User: The target is a Campylobacteraceae beta-lactamase, possibly just one domain: MKKITKILVFSIPIFFLGCTAQNQGVKPSATTQSGKQDSQIVQKATTNLAQICDGLSIADCAYKGDKFYNQGDFRSAIYAYDTNCARQDVNSCLKMAKMFEKGEGVSVSKAAALDIYERACYSGNTPSCKDMQRLQK
The starting binder is a nanobody: EVQLVESGGGLVQPGGSLRLSCVGSGRILSLYYTGWYRQAPGQEPEFLARISVVEITDYADSVKGRFTISRDLAKSTVYLQMDYLKPEDTAVYYCNARRLFSTDSAWGQGTQVTVSS

Predicted structure:
Amino acid sequence: MKKITKILVFSIPIFFLGCTAQNQGVKPSATTQSGKQDSQIVQKATTNLAQICDGLSIADCAYKGDKFYNQGDFRSAIYAYDTNCARQDVNSCLKMAKMFEKGEGVSVSKAAALDIYERACYSGNTPSCKDMQRLQK
Amino acid sequence: EVQLVESGGGLVQPGGSLRLSCVGSGRILSLYYTGWYRQAPGQEPEFLARISVVEITDYADSVKGRFTISRDLAKSTVYLQMDYLKPEDTAVYYCNARRLFSTDSAWGQGTQVTVSS
Repeated sequence: MKKITKILVFSIPIFFLGCTAQNQGVKPSATTQSGKQDSQIVQKATTNLAQICDGLSIADCAYKGDKFYNQGDFRSAIYAYDTNCARQDVNSCLKMAKMFEKGEGVSVSKAAALDIYERACYSGNTPSCKDMQRLQK
Repeated sequence: EVQLVESGGGLVQPGGSLRLSCVGSGRILSLYYTGWYRQAPGQEPEFLARISVVEITDYADSVKGRFTISRDLAKSTVYLQMDYLKPEDTAVYYCNARRLFSTDSAWGQGTQVTVSS
């Protein structure tokens, strides 16, 4: 407790902006030094997936994630959902759980999906209870 | 509630390497957002690296390319590999973890890293 200063700058506001909010001072500025590599690395830096939802509301970030998901861009989709999940948006957490089941943007992990469904179910999300039961077989 | 214990700090010469470990006890880390921060005396705390529950990593510009975060869920451990260390990397290094669906973070006690000749 006392070693955790309860300094607001580290606690809830930072986590509500997600881990990407801790990177607020990170701007897409250092592309010159990474320019030694081929354009594929530069394309990734230009996309800057860690900032995919910078400044977006939960609703706008979810819409952006769904758009990427429907386009088959699972890396971008899961970055958006992860950002929202870190901000306590249960629906985005559940979308990540389904992506863990299918290995979309991440390696397949039934255990991670099950853990997400269990916690959502115990928090009152009734549809998650069906997904939890389905994975427990 | 997870309890975190850092280790692996010490004195190292400029250009050297260290690997920090953060062991989480009592809980499986698979549903934790975990990361590393540092604080030098008289300075504001600085974010260094994060690994999300989906194992997506993110780094501060000041350490990108030199530091690598990883985790081993079987050992309940988060790692920070630090290469090409500089005197300005001297600080107390903290790991933290926040469980999915929680607003509270757990913090380790910190481990000192000193980079000097």
Where does it sit?

Advisor: Its three CDR loops meet a mostly helical surface, with hydrophobic target residues such as V90, F100 and I116 among the charged D82, D115 and R119. Numbering is sequential along each chain. All structures and outcomes here are computed, with no experimental check.

User: Binder D58, in CDR2, hydrogen-bonds to target N23. Does D58T undermine what the parent sequence, the best design so far, does well?

Advisor: No, it is predicted to keep pace, and the parent stays. T58 has no steady contact, but the pose shifts and binder R99 gains a salt bridge to target D115, perhaps compensating.

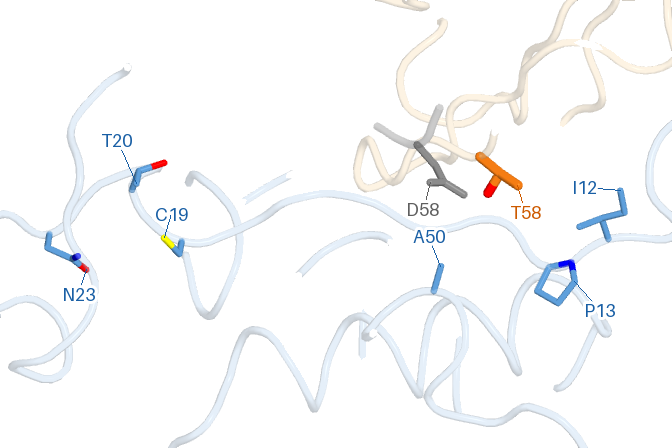
D58T near target N23, with the old side chain gray, the new one orange and target residues blue. In every panel, a dashed line is a polar contact in that particular model; some don't hold up in repeat predictions, and the text doesn't count them.

User: Binder Y33, in CDR1, hydrogen-bonds to target D82 and A86, while I56, in CDR2, rests on target Y79. Is Y33M/I56V beneficial, detrimental or neutral?

Advisor: Detrimental, as predicted against the parent. No reliable pose emerges, so contacts cannot explain the loss, and neither mutation can be singled out.

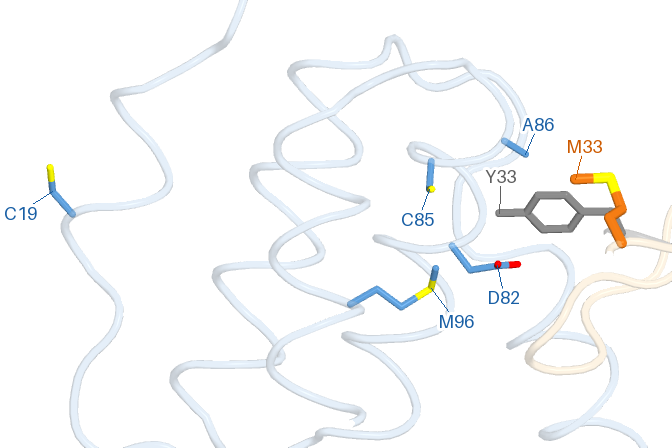
Y33M near target D82 and A86.

User: In CDR3, the S102 backbone hydrogen-bonds to target Q88, which binder T103 grazes. Should I prioritize S102N/T103V?

Advisor: No particular reason; predicted binding is about unchanged. In a different pose, N102 brushes target R119 and V103 has no lasting contact, suggesting that bond is dispensable.

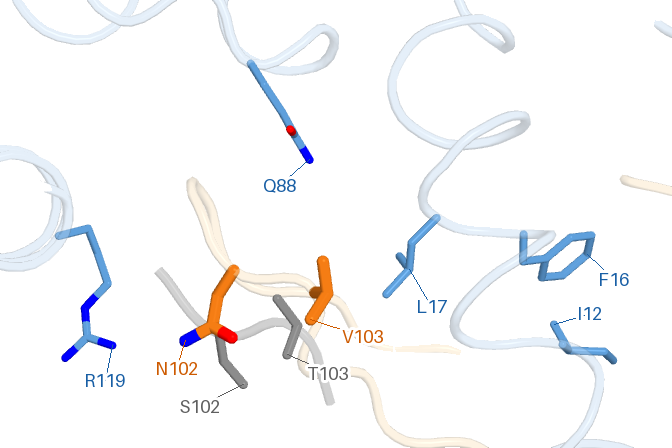
S102N/T103V near target Q88 and R119.

User: F101, in CDR3, lies against target V90, C93, R119 and A120. Will F101L let the binder engage more strongly?

Advisor: Yes, far more strongly in the prediction, and this becomes the parent sequence. Leucine meets the same residues in a shifted pose, so a smaller, branched side chain probably fits this largely nonpolar patch better.

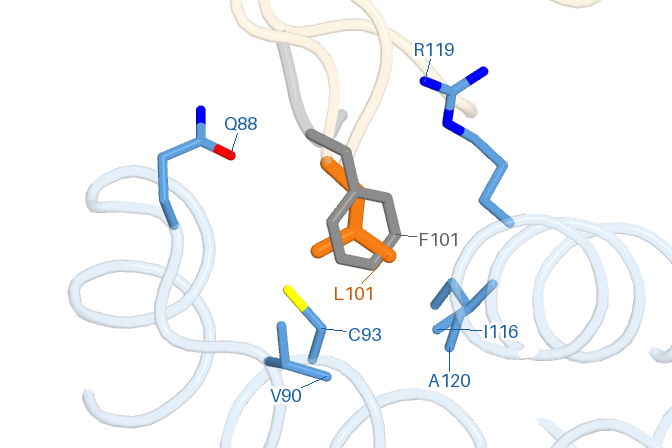
F101L near target V90, C93 and A120.

User: L31, in CDR1, touches target A112 and D115; V53, in CDR2, skims target D82, M96 and F100. Does L31Y/V53N undermine the parent?

Advisor: Yes, predicted binding falls sharply. Y31 meets target A111 and D115, and N53 keeps the same light contacts. Added bulk at 31 or polarity beside greasy residues at 53 could be responsible.

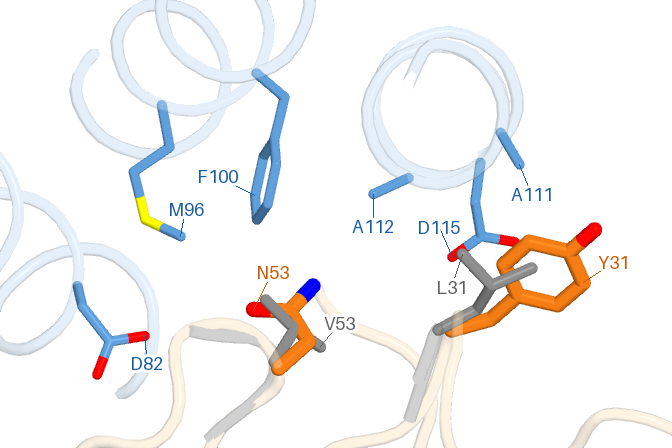
L31Y/V53N near target F100 and D115, with the old binder laid onto the new pose.

User: Binder I56 now contacts target A50, Y79 and D82, while D58 has no steady partner. Which label fits I56L/D58T?

Advisor: Beneficial in the prediction, and both mutations carry forward. L56 keeps target A50 and Y79 but leaves D82, and T58 stays free. D58T alone is neutral in the starting design, which points tentatively to leucine, perhaps because it moves nonpolar surface off a charge.

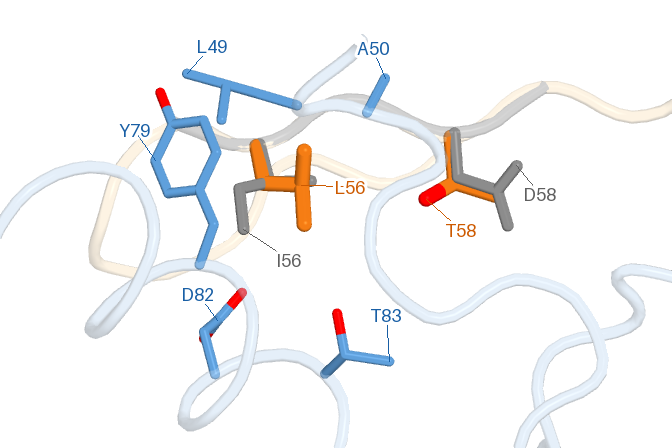
I56L/D58T near target A50, Y79 and D82, with the old binder laid onto the new pose.

User: Binder Y33 bonds to target D82 and A86, and L101 sits on the target's V90, C93, R119 and A120. Should I prioritize Y33W/L101R?

Advisor: No, deprioritize it; predicted binding drops steeply. W33 still bonds to target D82 and touches C85, while R101 meets only target V90 and S123. Charge on a nonpolar patch is a plausible cause, though tryptophan's bulk may contribute.

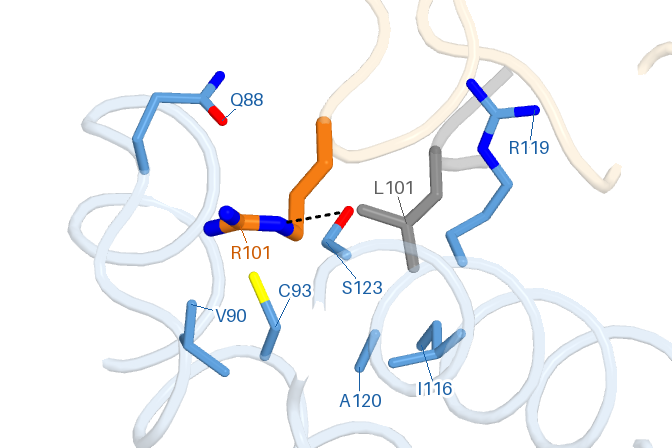
L101R near target V90 and S123.

User: Will L101E alone, on that same patch, engage the target more strongly?

Advisor: No, it is predicted to engage far less strongly. Its pose is too uncertain to read contacts from, but burying a carboxylate there would probably be costly.

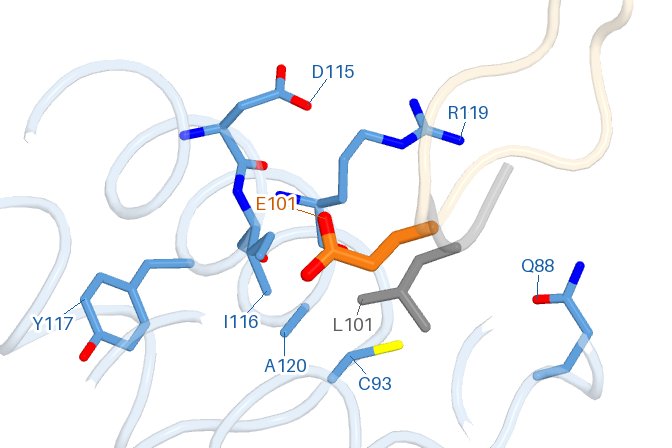
L101E laid onto the earlier design's pose, near target C93 and A120.

User: Binder L100, in CDR3, leans on target C85 and I116. Does L100P undermine the parent?

Advisor: No, it builds on it in the prediction and becomes the parent sequence. Proline keeps both contacts and adds a backbone hydrogen bond to target R119, while binder V53 settles onto target M96 and F100. The ring may hold the loop in a suitable shape.

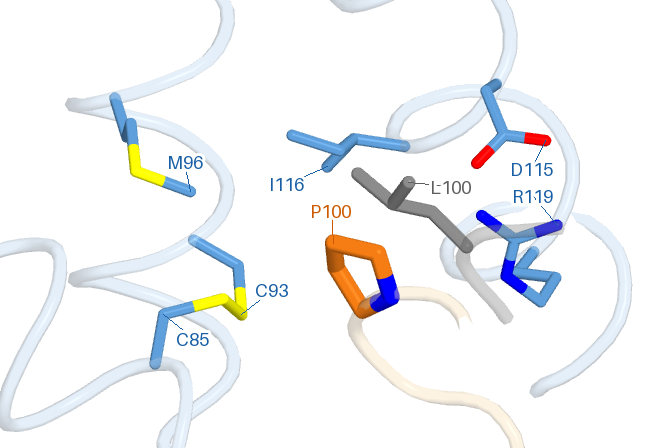
L100P near target C85, I116 and R119.

User: Choose one label for P100R, which replaces that proline on target C85, I116 and R119.

Advisor: Strongly detrimental to modelled binding. Arginine retains target C85 and I116 and forms a salt bridge with D115, but the backbone bond disappears and binder V53 loses its packing on target M96. Loop shape may matter more than the added charge pair.

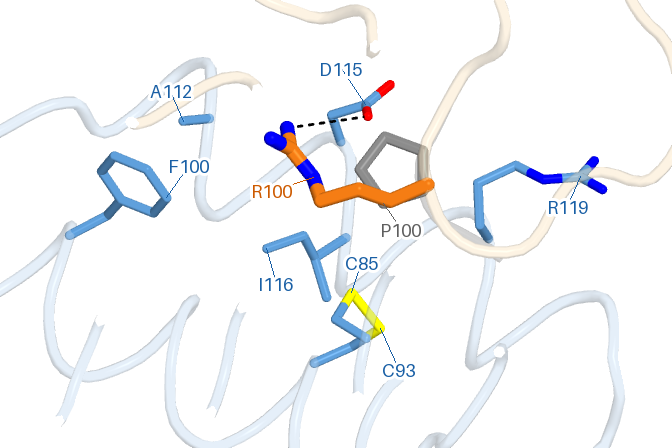
P100R near target C85, D115 and I116.

User: V54, in CDR2, nestles among target I78, Y79, D82, F100 and V106, its backbone bonding to R75. Should I prioritize V54Y?

Advisor: No; expected binding falls a long way. Tyrosine reaches target M96 and bonds to the I78 backbone, but the pose shifts and the backbone bonds to target R75 and R119 are lost. The ring is probably too large to fit without displacing the binder.

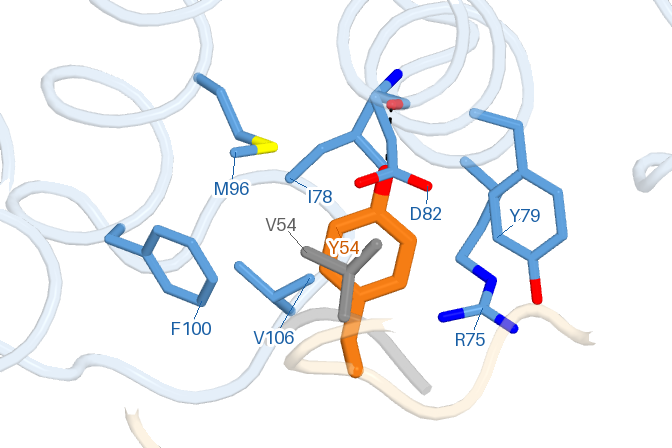
V54Y near target I78, M96 and F100.

User: In CDR2, R50 lies along target F15 and F16, and Y59 grazes target N23. Will R50D/Y59R engage more strongly?

Advisor: No, about as strongly in the prediction. D50 keeps target F15, and R59 has no stable contact. Positive charge at binder position 50 seems unnecessary in this variant.

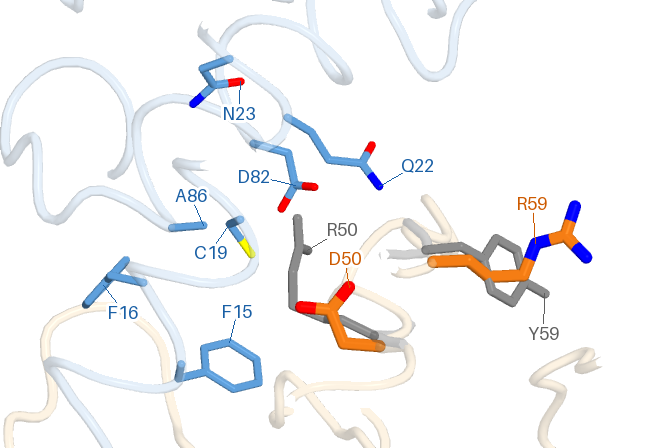
R50D/Y59R near target F15, F16 and N23.

User: Binder T58 brushes target C19, and N96, in CDR3, rests on target F15. Does T58I/N96P undermine the parent?

Advisor: No, its computed binding keeps pace, so the parent stays. I58 lightly touches target C19 and A50, and P96 retains target F15. Such similar contacts may explain the tie.

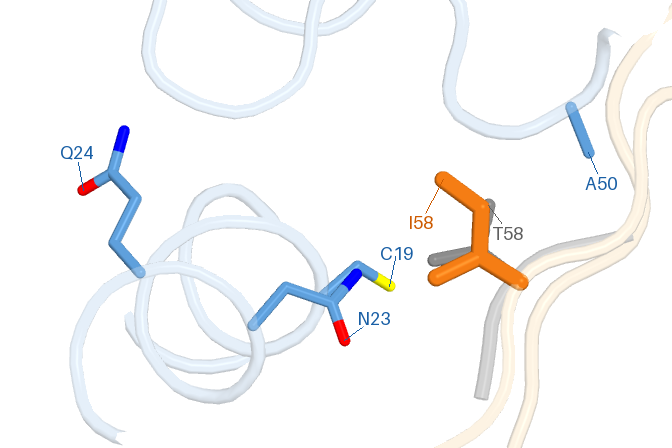
T58I near target C19 and A50.

User: Binder L31 covers target A111, A112 and D115, while S102 just reaches target Q88 and R119. How would you label L31P/S102I?

Advisor: Detrimental, by a wide predicted margin. P31 loses target A111, I102 presses on target R119, and binder P100 loses its backbone bond. Proline may distort CDR1, but either mutation could be responsible.

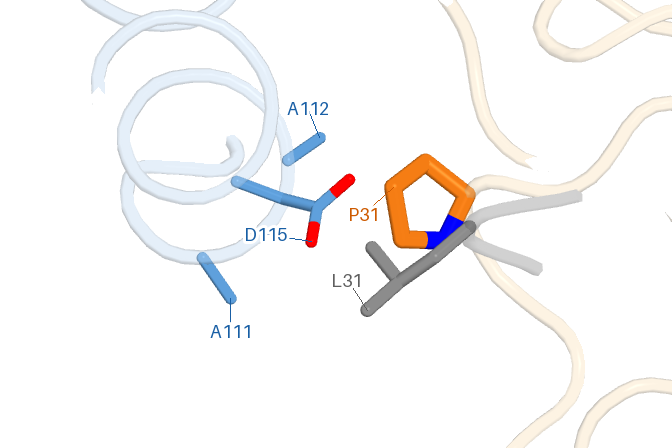
L31P near target A111, A112 and D115.

User: Binder Y33 still hydrogen-bonds to target D82 and A86. Should I prioritize Y33P?

Advisor: No, deprioritize it; modelled binding is much weaker. P33 makes no steady contact. Binder R99 gains a salt bridge to target E118, but L31 leaves target D115 and P100 loses its bond to target R119. Either the missing tyrosine contacts or a strained backbone might explain it.

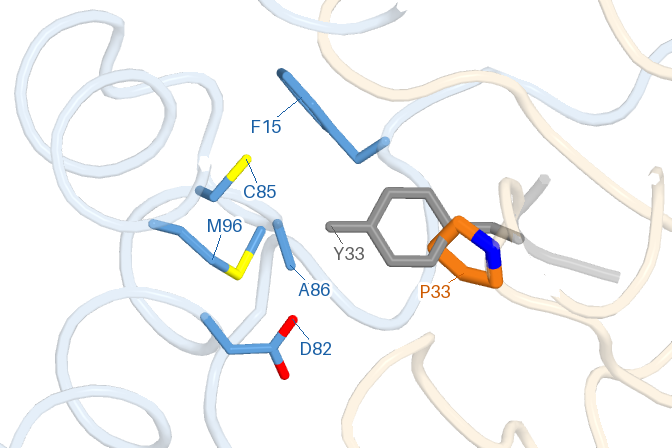
Y33P near target D82 and A86.

User: Will Y33T, replacing the same bonded tyrosine, engage more strongly?

Advisor: No, it is expected to engage about as strongly, and is not adopted. T33 also lacks steady contacts, while binder V54 gains target M96. Tyrosine's bonds thus look dispensable, and proline's penalty more likely comes from its backbone.

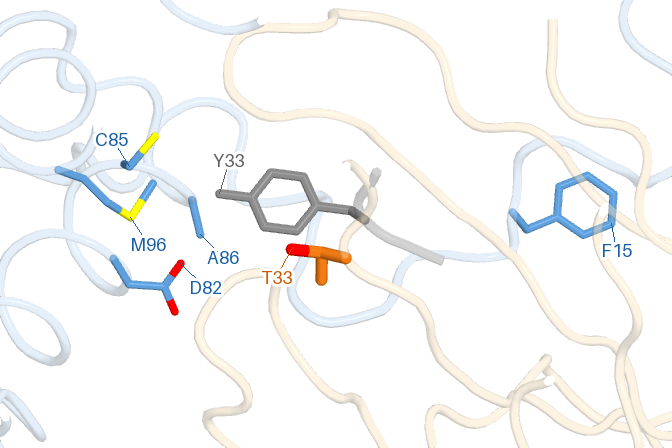
Y33T near target D82, A86 and M96.

User: Which design comes out best?

Advisor: I56L/D58T/L100P/F101L, predicted to bind far better than the start: EVQLVESGGGLVQPGGSLRLSCVGSGRILSLYYTGWYRQAPGQEPEFLARISVVELTTYADSVKGRFTISRDLAKSTVYLQMDYLKPEDTAVYYCNARRPLSTDSAWGQGTQVTVSS

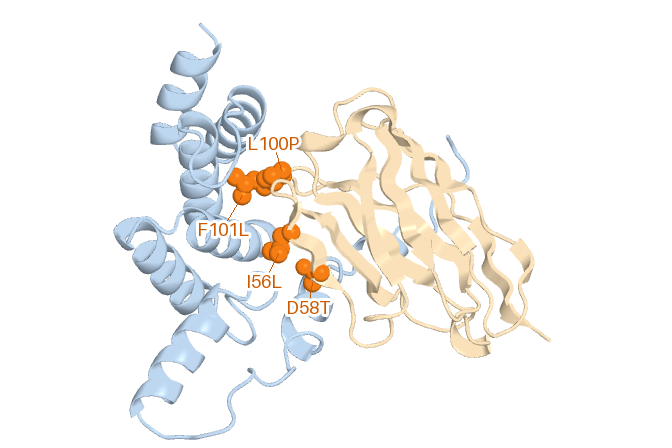
The final complex, with the target pale blue, the binder pale orange and mutated side chains as orange spheres.

User: What does this target want from a binder?

Advisor: The predictions favor compact, nonpolar side chains. In CDR3, that means proline at 100 against target C85 and I116, and leucine at 101 against target V90, C93 and A120. In CDR2, it means valines at 53 and 54 around target F100, and leucine at 56 on target Y79. Binder L31 seems worth keeping, though it changes only in paired mutations. Framework Y37 and F47 add contacts with target F15, but their importance is untested.

Binder positions 50 and 58 appear tolerant, and 33 accepts tyrosine or threonine. The predictions disfavor charge at 101, arginine at 100, tyrosine at 54 and proline at 33, even where a new salt bridge or hydrogen bond forms.